Designing a nanobody against riboflavin kinase

The target is riboflavin kinase from a Rhodospirillaceae bacterium, an enzyme that phosphorylates riboflavin to make flavin mononucleotide.

Target sequence: MELRGQVVSGGRLAAFFTQLDWVMEQCAEKLGFEPFPGTLNVEIVAEDLAVVDALKGEKGIELIPADENFCAAKVLPITISGQMGAVIIPAKDVNIHEKKIVEIMAGKSLRNALDLEDGDLVTVVYDNRAFD

The binder is a nanobody of 119 residues, with three variable loops (CDR1, CDR2 and CDR3) on a supporting framework. Residues are numbered sequentially along each chain, not by an antibody convention.

Starting nanobody: QVQLQESGGGLVQSGGSLRLSCAASRNISSLYIMGWYRQAPGNQRELVASIFNDGETFYVDSVKGRFTISRDIAENTVYLQMNSLNPEDTAVYYCKGIEKRGPTAYDYWGKGTQVTVSS

The predicted pose of the binder on its target:
């Protein structure tokens, strides 16, 4: 499935979150990369919002918090212009951002690697084939 | 390369206070993130607090309201003021700096300083 959207700014909370030890360790073990600090935030176009809902229903890979102050989250491996990353979705479906925003972790700065600025259009590709 | 050196650890009674210092070998405003981590015996190292290059700060919930991260750019030093300490705060505290270079982040770690909180 594919999601089209515009790159948007996020807050520093994602950069803090991705530096939590249990996040870094589980991303390395389960996704094959340690996250670059922060997320690429993509505001999904209105036409693809039903795809966001379908994505949120995907099984994904669970991140189990070591810190009781965080709920569990799931991560969904994706590609964006040939770069590997993962969409992160909190288990409680807490609305940290608007429901139309997806947050993408990667092992490098996607903005730098893809020369992205706010407002740039991107396509996020989720292969719903499970990696056994 | 960046060298980090912690100081200010020690033994303190429950309810007491300590201030940790992390001296950096170069201009800390050039580091994207600086932070304090801690590791209790038998546990994984955990993030405690972060300060970004623009001065914005973040804390894990277990220390909010008790700990304050701050910096002195002129002294190239980051501080962790720890108030209302309890025995669960006992750990080795590490300073970490993160430098961004293009698409890559580089981590620098201090050697750690012991904090022991007696009941």
């Amino acid at each position: 499935m594919e999601l089209r959207g515009q790159v948007v700014s996020g807050g520093r909370l994602a950069a803090f979150f991705t530096q939590l030890d249990w996040v870094m360790e589980q991303c390395a073990e389960k996704l094959g990369f340690e996250p670059f600090p922060g997320t690429l935030n993509v505001e999904i176009v209105a036409e693809d919002l039903a795809v966001v809902d379908a994505l949120k229903g995907e099984k994904g890979i669970e991140l189990i918090p070591a810190d009781e102050n965080f709920c569990a989250a799931k991560v969904l491996p994706i590609t964006i212009s040939g770069q590997m990353g993962a969409v992160i979705i909190p288990a409680k479906d807490v609305n940290i951002h608007e429901k139309k925003i997806v947050e993408i972790m990667a092992g490098k700065s996607l903005r730098n690697a893809l020369d992205l600025e706010d407002g740039d259009l991107v396509t996020v590709v989720y292969d719903n084939r499970a990696f056994d | 390369q960046v060298q980090l050196q912690e100081s200010g650890g020690g033994l303190v009674q429950s309810g007491g206070s300590l201030r940790l210092s992390c001296a950096a070998s170069r201009n800390i405003s050039s580091l994207y993130i600086m932070g304090w981590y801690r590791q209790a015996p038998g546990n994984q190292r955990e993030l405690v607090a972060s300060i970004f290059n623009d001065g914005e700060t973040f804390y894990v919930d277990s220390v909010k309201g008790r700990f304050t991260i701050s910096r002195d750019i002129a002294e190239n030093t980051v501080y962790l003021q720890m108030n209302s300490l309890n025995p669960e705060d006992t750990a080795v505290y590490y300073c970490k700096g993160i430098e961004k270079r293009g698409p890559t982040a580089y981590d620098y770690w201090g050697k750690g300083t012991q904090v022991t909180v007696s009941s």

The site on the target includes the helical residues Arg12, Leu13, Ala15, Phe16, Gln19, Asp21 and Asn112, along with the loop residues Leu20, Phe36, Pro37, Asn69 and Ser109. All structures and binding effects described here are computed predictions rather than measurements. Each replacement is made in the nanobody, and each design is compared with the running best, which at first is the starting sequence.

1. Q: If we change Tyr32 to Met in CDR1, does the binder hold onto the target any differently? A: Yes, it is predicted to lose much of its hold. Tyr32 hydrogen-bonds to the target's Arg12 and rests against both that arginine and Pro37. With Met, the complex cannot be modelled reliably. Methionine has neither a hydroxyl nor a flat ring, so the position probably depends on one or both. Tyr32 stays.

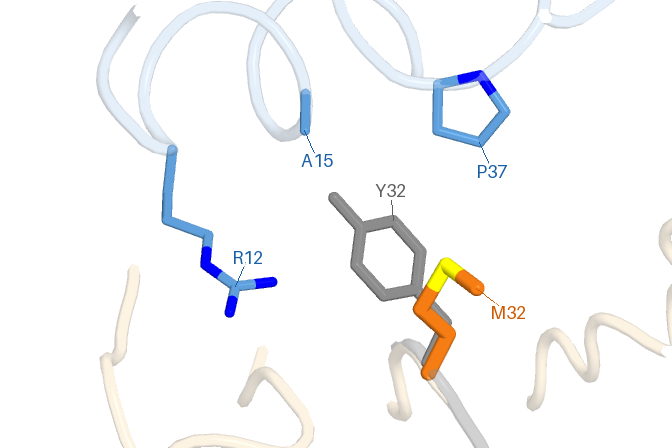
Tyr32 to Met, overlaid on the earlier design's pose beside the target's Arg12, Ala15 and Pro37, with the old side chain gray, the new one orange and target residues blue. These views use one predicted model apiece and draw its polar contacts as dashes; the text goes by what most predictions agree on, which may be fewer bonds.

2. Q: What is the verdict on Phe58 to Ile in CDR2: tighter, looser or the same binding? A: Tighter, by prediction. Both side chains lie against the target's Arg12, Leu13 and Phe16. Elsewhere, the binder's Glu56 gains a salt bridge to Arg12, while the backbone of its Leu47 loses a hydrogen bond to the target's Asp21. Isoleucine may fill this largely nonpolar patch more comfortably than a rigid ring, letting its neighbours settle differently. This design becomes the running best.

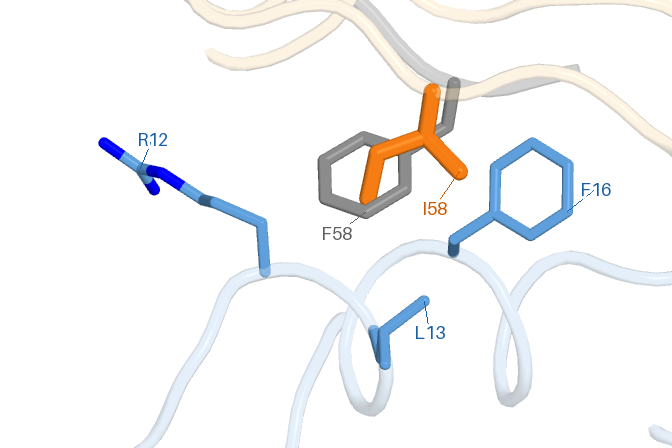
Phe58 to Ile, with the target's Arg12, Leu13 and Phe16.

3. Q: Tyr59 to Asn, also in CDR2: keep or toss? A: Toss; predicted binding worsens sharply. Tyr59 only grazes the target's Phe16, and Asn does the same, so the contacts do not explain the loss. The tyrosine may support the nanobody's own structure next to Ile58, but that is conjecture.

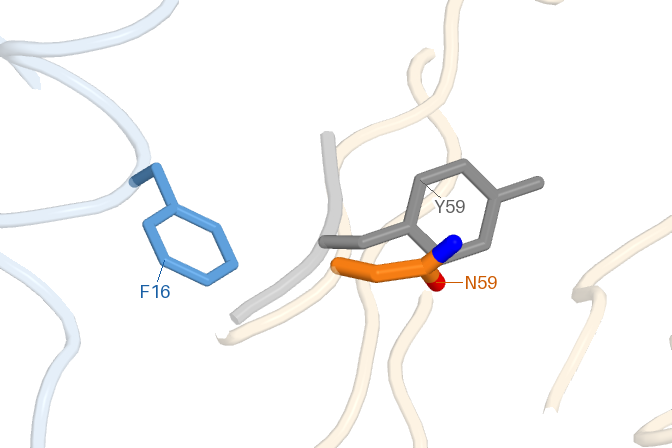
Tyr59 to Asn, with the target's Phe16.

4. Q: Is Asp54 to Pro in CDR2 a help, a hindrance or neither for binding? A: A major hindrance, according to the prediction. Asp54 forms a salt bridge with the target's Arg12, whereas the Pro design has no dependable placement on the target. Proline removes the negative charge and also restricts the backbone, and either effect could be responsible. Asp54 is retained.

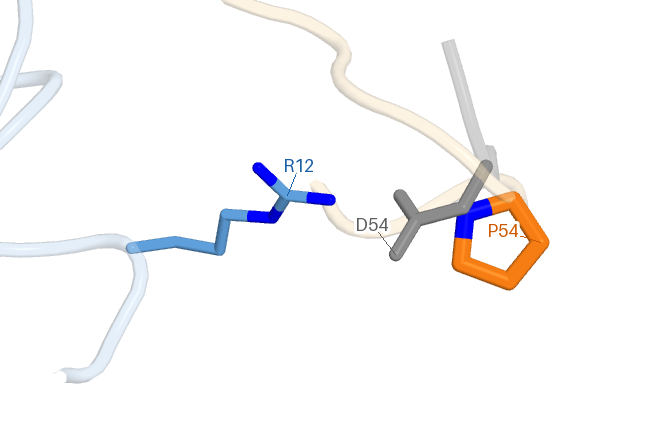
Asp54 to Pro, overlaid on the earlier design's pose, with the target's Arg12.

5. Q: Does Ile33 to Ser in CDR1, together with Ile58 to Phe in CDR2, strengthen or weaken the complex? A: The pair weakens the predicted complex greatly. Beforehand, Ile33 sits against the target's Pro37, and Ile58 against Arg12, Leu13 and Phe16; afterwards, the binding geometry is uncertain. Restoring Phe58 undoes an earlier gain, but it also leaves Ser33 as the only difference from the starting nanobody, which does have a modelled interface. That suggests a small polar serine is a poor substitute for the nonpolar contact with Pro37. Both isoleucines stay.

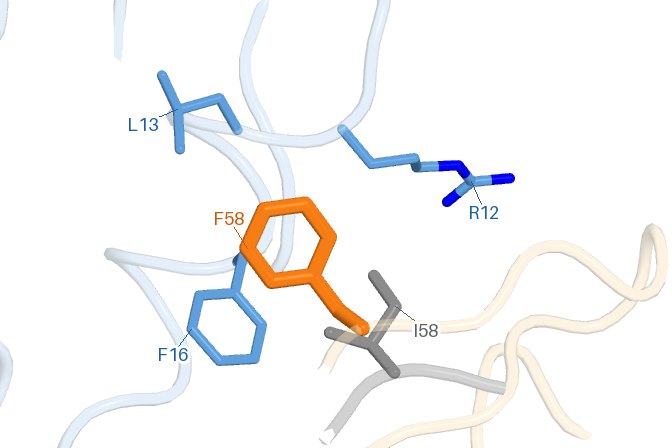
Ile58 to Phe, with the target's Arg12, Leu13 and Phe16.

6. Q: Is there any binding penalty from Lys100 to Leu in CDR3? A: None; the prediction shows a large bonus. Both residues lean on the target's Phe36. Leucine offers that aromatic ring a nonpolar surface without bringing along a charge that prefers water, which plausibly explains the gain. In the binder's framework, Val60 also comes into contact with the target's Asn69, and Ser62 gains a backbone hydrogen bond to it, so some benefit may arise farther away. This is the new running best.

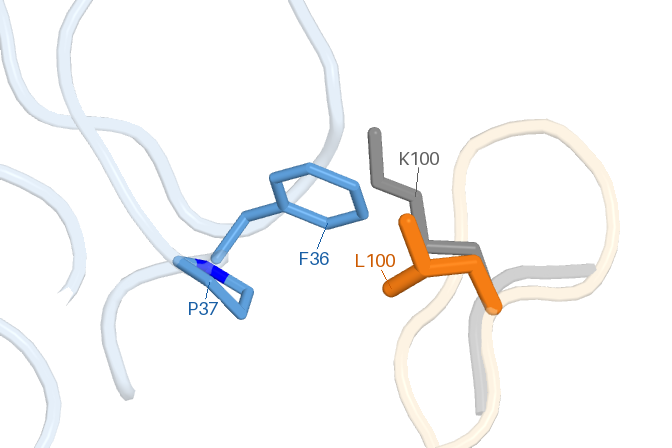
Lys100 to Leu, with the target's Phe36 and Pro37.

7. Q: If we swap Glu56 to Thr in CDR2, does the binder's hold change? A: Not really; it is predicted to be about the same. Glu56 both touches the target's Arg12 and forms a salt bridge with it, while Thr keeps only the touch. This salt bridge seems dispensable, perhaps because the binder's Asp54 already pairs with the arginine. The running best keeps Glu56.

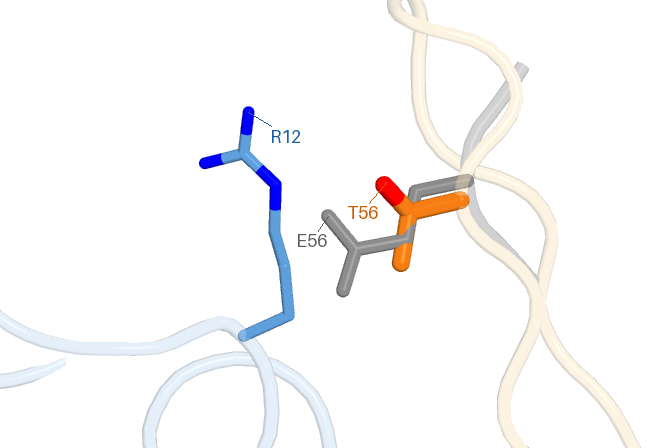
Glu56 to Thr, with the target's Arg12.

8. Q: Asp54 to Ser with Ile58 to Glu, both in CDR2: tighter, looser or the same? A: Far looser, as computed. The pair gives up the Asp54 salt bridge to the target's Arg12 and puts a charge where Ile58 meets Arg12, Leu13 and Phe16. No trustworthy model of the complex emerges. Glutamate could in principle pair with the arginine, but it is ill suited to leucine and phenylalanine neighbours. We cannot divide the blame between the replacements, and neither is kept.

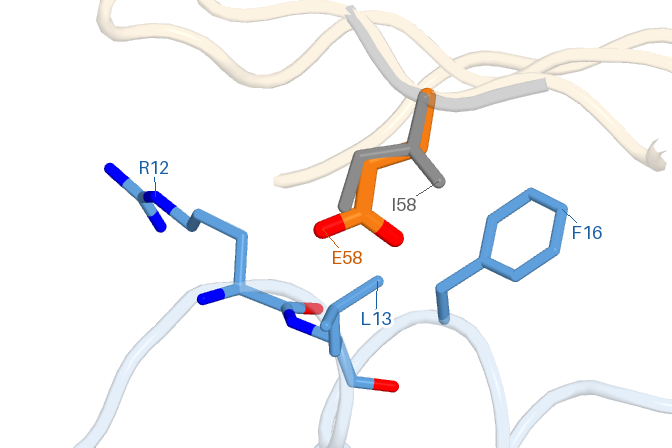
Ile58 to Glu, overlaid on the earlier design's pose, with the target's Arg12, Leu13 and Phe16.

9. Q: Ile58 to Val: keep or toss, binding-wise? A: Toss; binding is expected to be much worse. Valine is nonpolar and branched like isoleucine, and just one carbon smaller, yet the contacts with the target's Arg12, Leu13 and Phe16 give way to a complex too uncertain to interpret. Since the larger Phe is tolerated, this patch may require a minimum reach as well as nonpolar character.

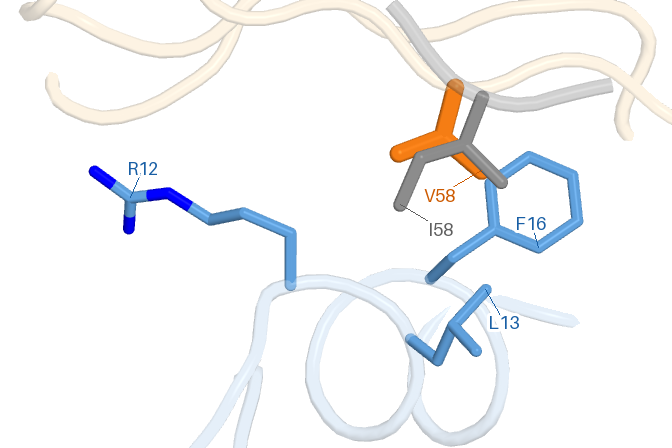
Ile58 to Val, with the target's Arg12, Leu13 and Phe16.

10. Q: What about Asn53 to Asp in CDR2, combined with Ile98 to Thr in CDR3: help, hindrance or neither? A: A help, in the prediction. Asn53 hardly reaches the target's Arg12, whereas Asp forms a salt bridge with it. Ile98 rests against the target's Gln19, whereas Thr hydrogen-bonds to it, and the binder's Ile33 now touches Gln19 too. Each replacement suits its partner, an acid for the arginine and a hydroxyl for the amide, but the gain belongs to the pair. Both enter the running best.

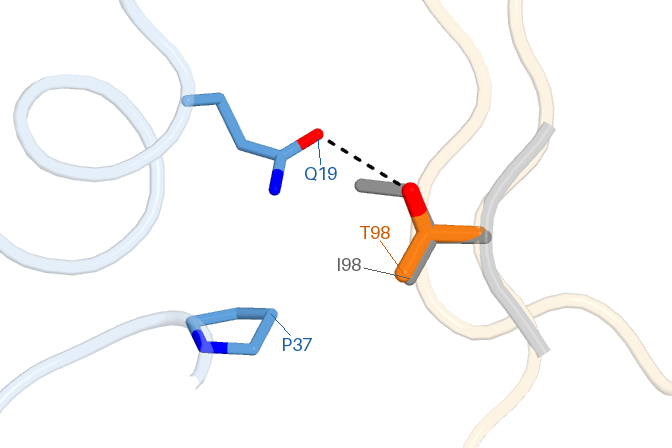
Ile98 to Thr, with the target's Gln19 and Pro37.

11. Q: Does Gly102 to Gln in CDR3 strengthen or weaken the complex? A: It is predicted to do neither. Glycine only skims the target's Phe36, Ser109 and Asn112. Glutamine hydrogen-bonds to Ser109 and lies against Asn112, while the binder's Gln44 loses contact with the target's Trp22. The gains and the loss may cancel, or the new hydrogen bond may merely replace one with water. Gly102 stays.

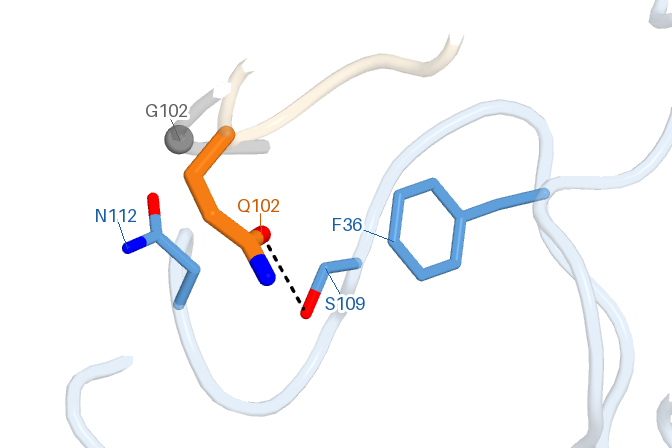
Gly102 to Gln, with the target's Phe36, Ser109 and Asn112.

12. Q: Any penalty from Pro103 to Gln plus Thr104 to Met in CDR3? A: None is predicted, and no bonus either. Gln103 preserves proline's backbone-to-backbone hydrogen bond with the target's Ser109 and its contact with Asn112, while also reaching Lys108 and Ala113. Thr104 just brushes the target's Phe36, whereas Met lies along Lys108. The longer side chains touch more of the target, but fixing flexible chains in place may cost as much as it earns. Neither is carried forward.

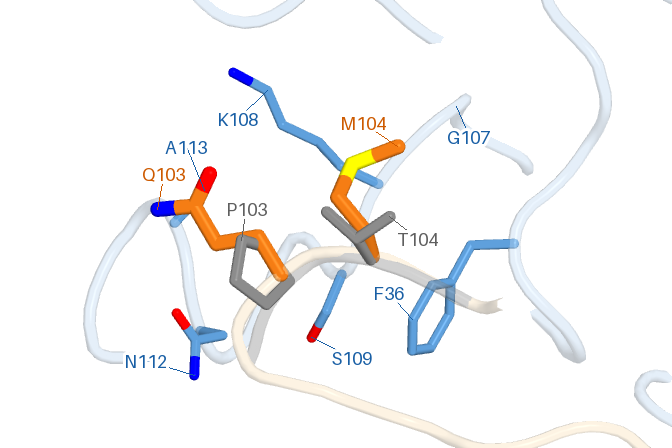
Pro103 to Gln and Thr104 to Met, with the target's Phe36, Gly107, Lys108, Ser109, Asn112 and Ala113.

13. Q: With Glu56 to Asp in CDR2, does the binder hold on any differently? A: Not really; its modelled hold is much as before. The shorter acid loses the salt bridge and makes only glancing contact with the target's Arg12. As with Thr, this costs little, presumably because the binder's Asp53 and Asp54 supply other partners for the arginine. Glu56 remains.

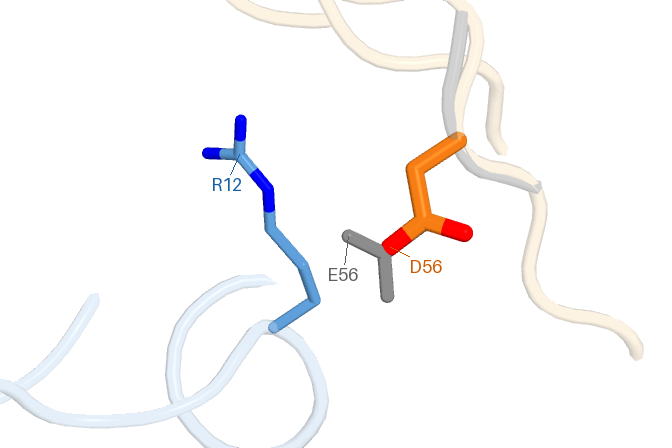
Glu56 to Asp, with the target's Arg12.

14. Q: Your verdict on Ile58 to Ser: tighter, looser or the same? A: Much looser, by prediction. Serine still touches the target's Phe16 but loses isoleucine's contacts with Arg12 and Leu13. A small polar group probably leaves the patch underfilled, which agrees with the result for Val. Ile58 stays.

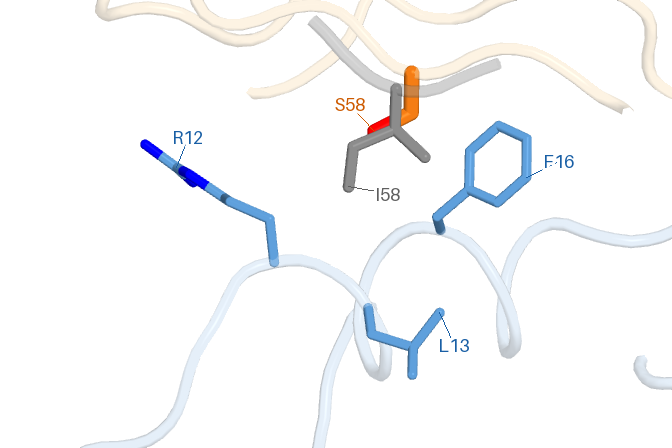
Ile58 to Ser, with the target's Arg12, Leu13 and Phe16.

15. Q: Thr98 to Val in CDR3: keep or toss? A: Either; predicted binding is about the same. Valine has a similar shape but no hydroxyl, so the hydrogen bond to the target's Gln19 disappears, leaving faint contact with Gln19 and Pro37. That bond therefore seems to contribute little. This hints that Asp53, or simply a smaller residue at 98, lies behind the gain in design 10, though neither is tested alone. The running best keeps Thr98.

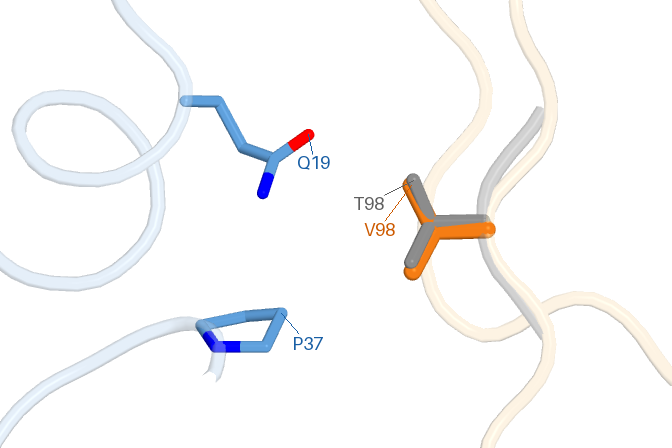
Thr98 to Val, with the target's Gln19 and Pro37.

The best overall is design 10, which carries Asn53 to Asp, Phe58 to Ile, Ile98 to Thr and Lys100 to Leu. Its interface is modelled with confidence, and it is predicted to bind far better than the starting nanobody.

Final nanobody: QVQLQESGGGLVQSGGSLRLSCAASRNISSLYIMGWYRQAPGNQRELVASIFDDGETIYVDSVKGRFTISRDIAENTVYLQMNSLNPEDTAVYYCKGTELRGPTAYDYWGKGTQVTVSS

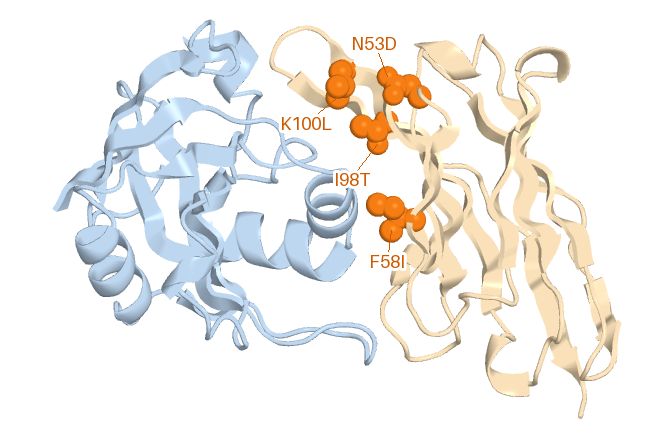
The whole final complex, with the target pale blue, the binder pale orange and the side chains that differ from the start as orange spheres.

What, then, does this target want? Around its Arg12, the predictions favor a binder with Tyr32 and the acids Asp53 and Asp54. On the patch formed by Arg12, Leu13 and Phe16, they favor a nonpolar residue of sufficient size at binder position 58, with Ile the best of those tried. Against the target's Phe36 and Pro37, they favor nonpolar side chains, namely Leu100 and Ile33. The binder's Phe52 and framework residues Tyr37, Arg45 and Leu47 also contact the target in the final model, but their preferences are untested.

The predictions allow latitude at binder positions 56, 98 and 102 to 104, where contacts come and go with little effect. They argue against Met at 32, Ser at 33, Pro at 54, Val or Ser at 58, Ser54 combined with Glu58, and a return to Lys at 100. They also favor keeping Tyr59, even though it makes so little contact with the target.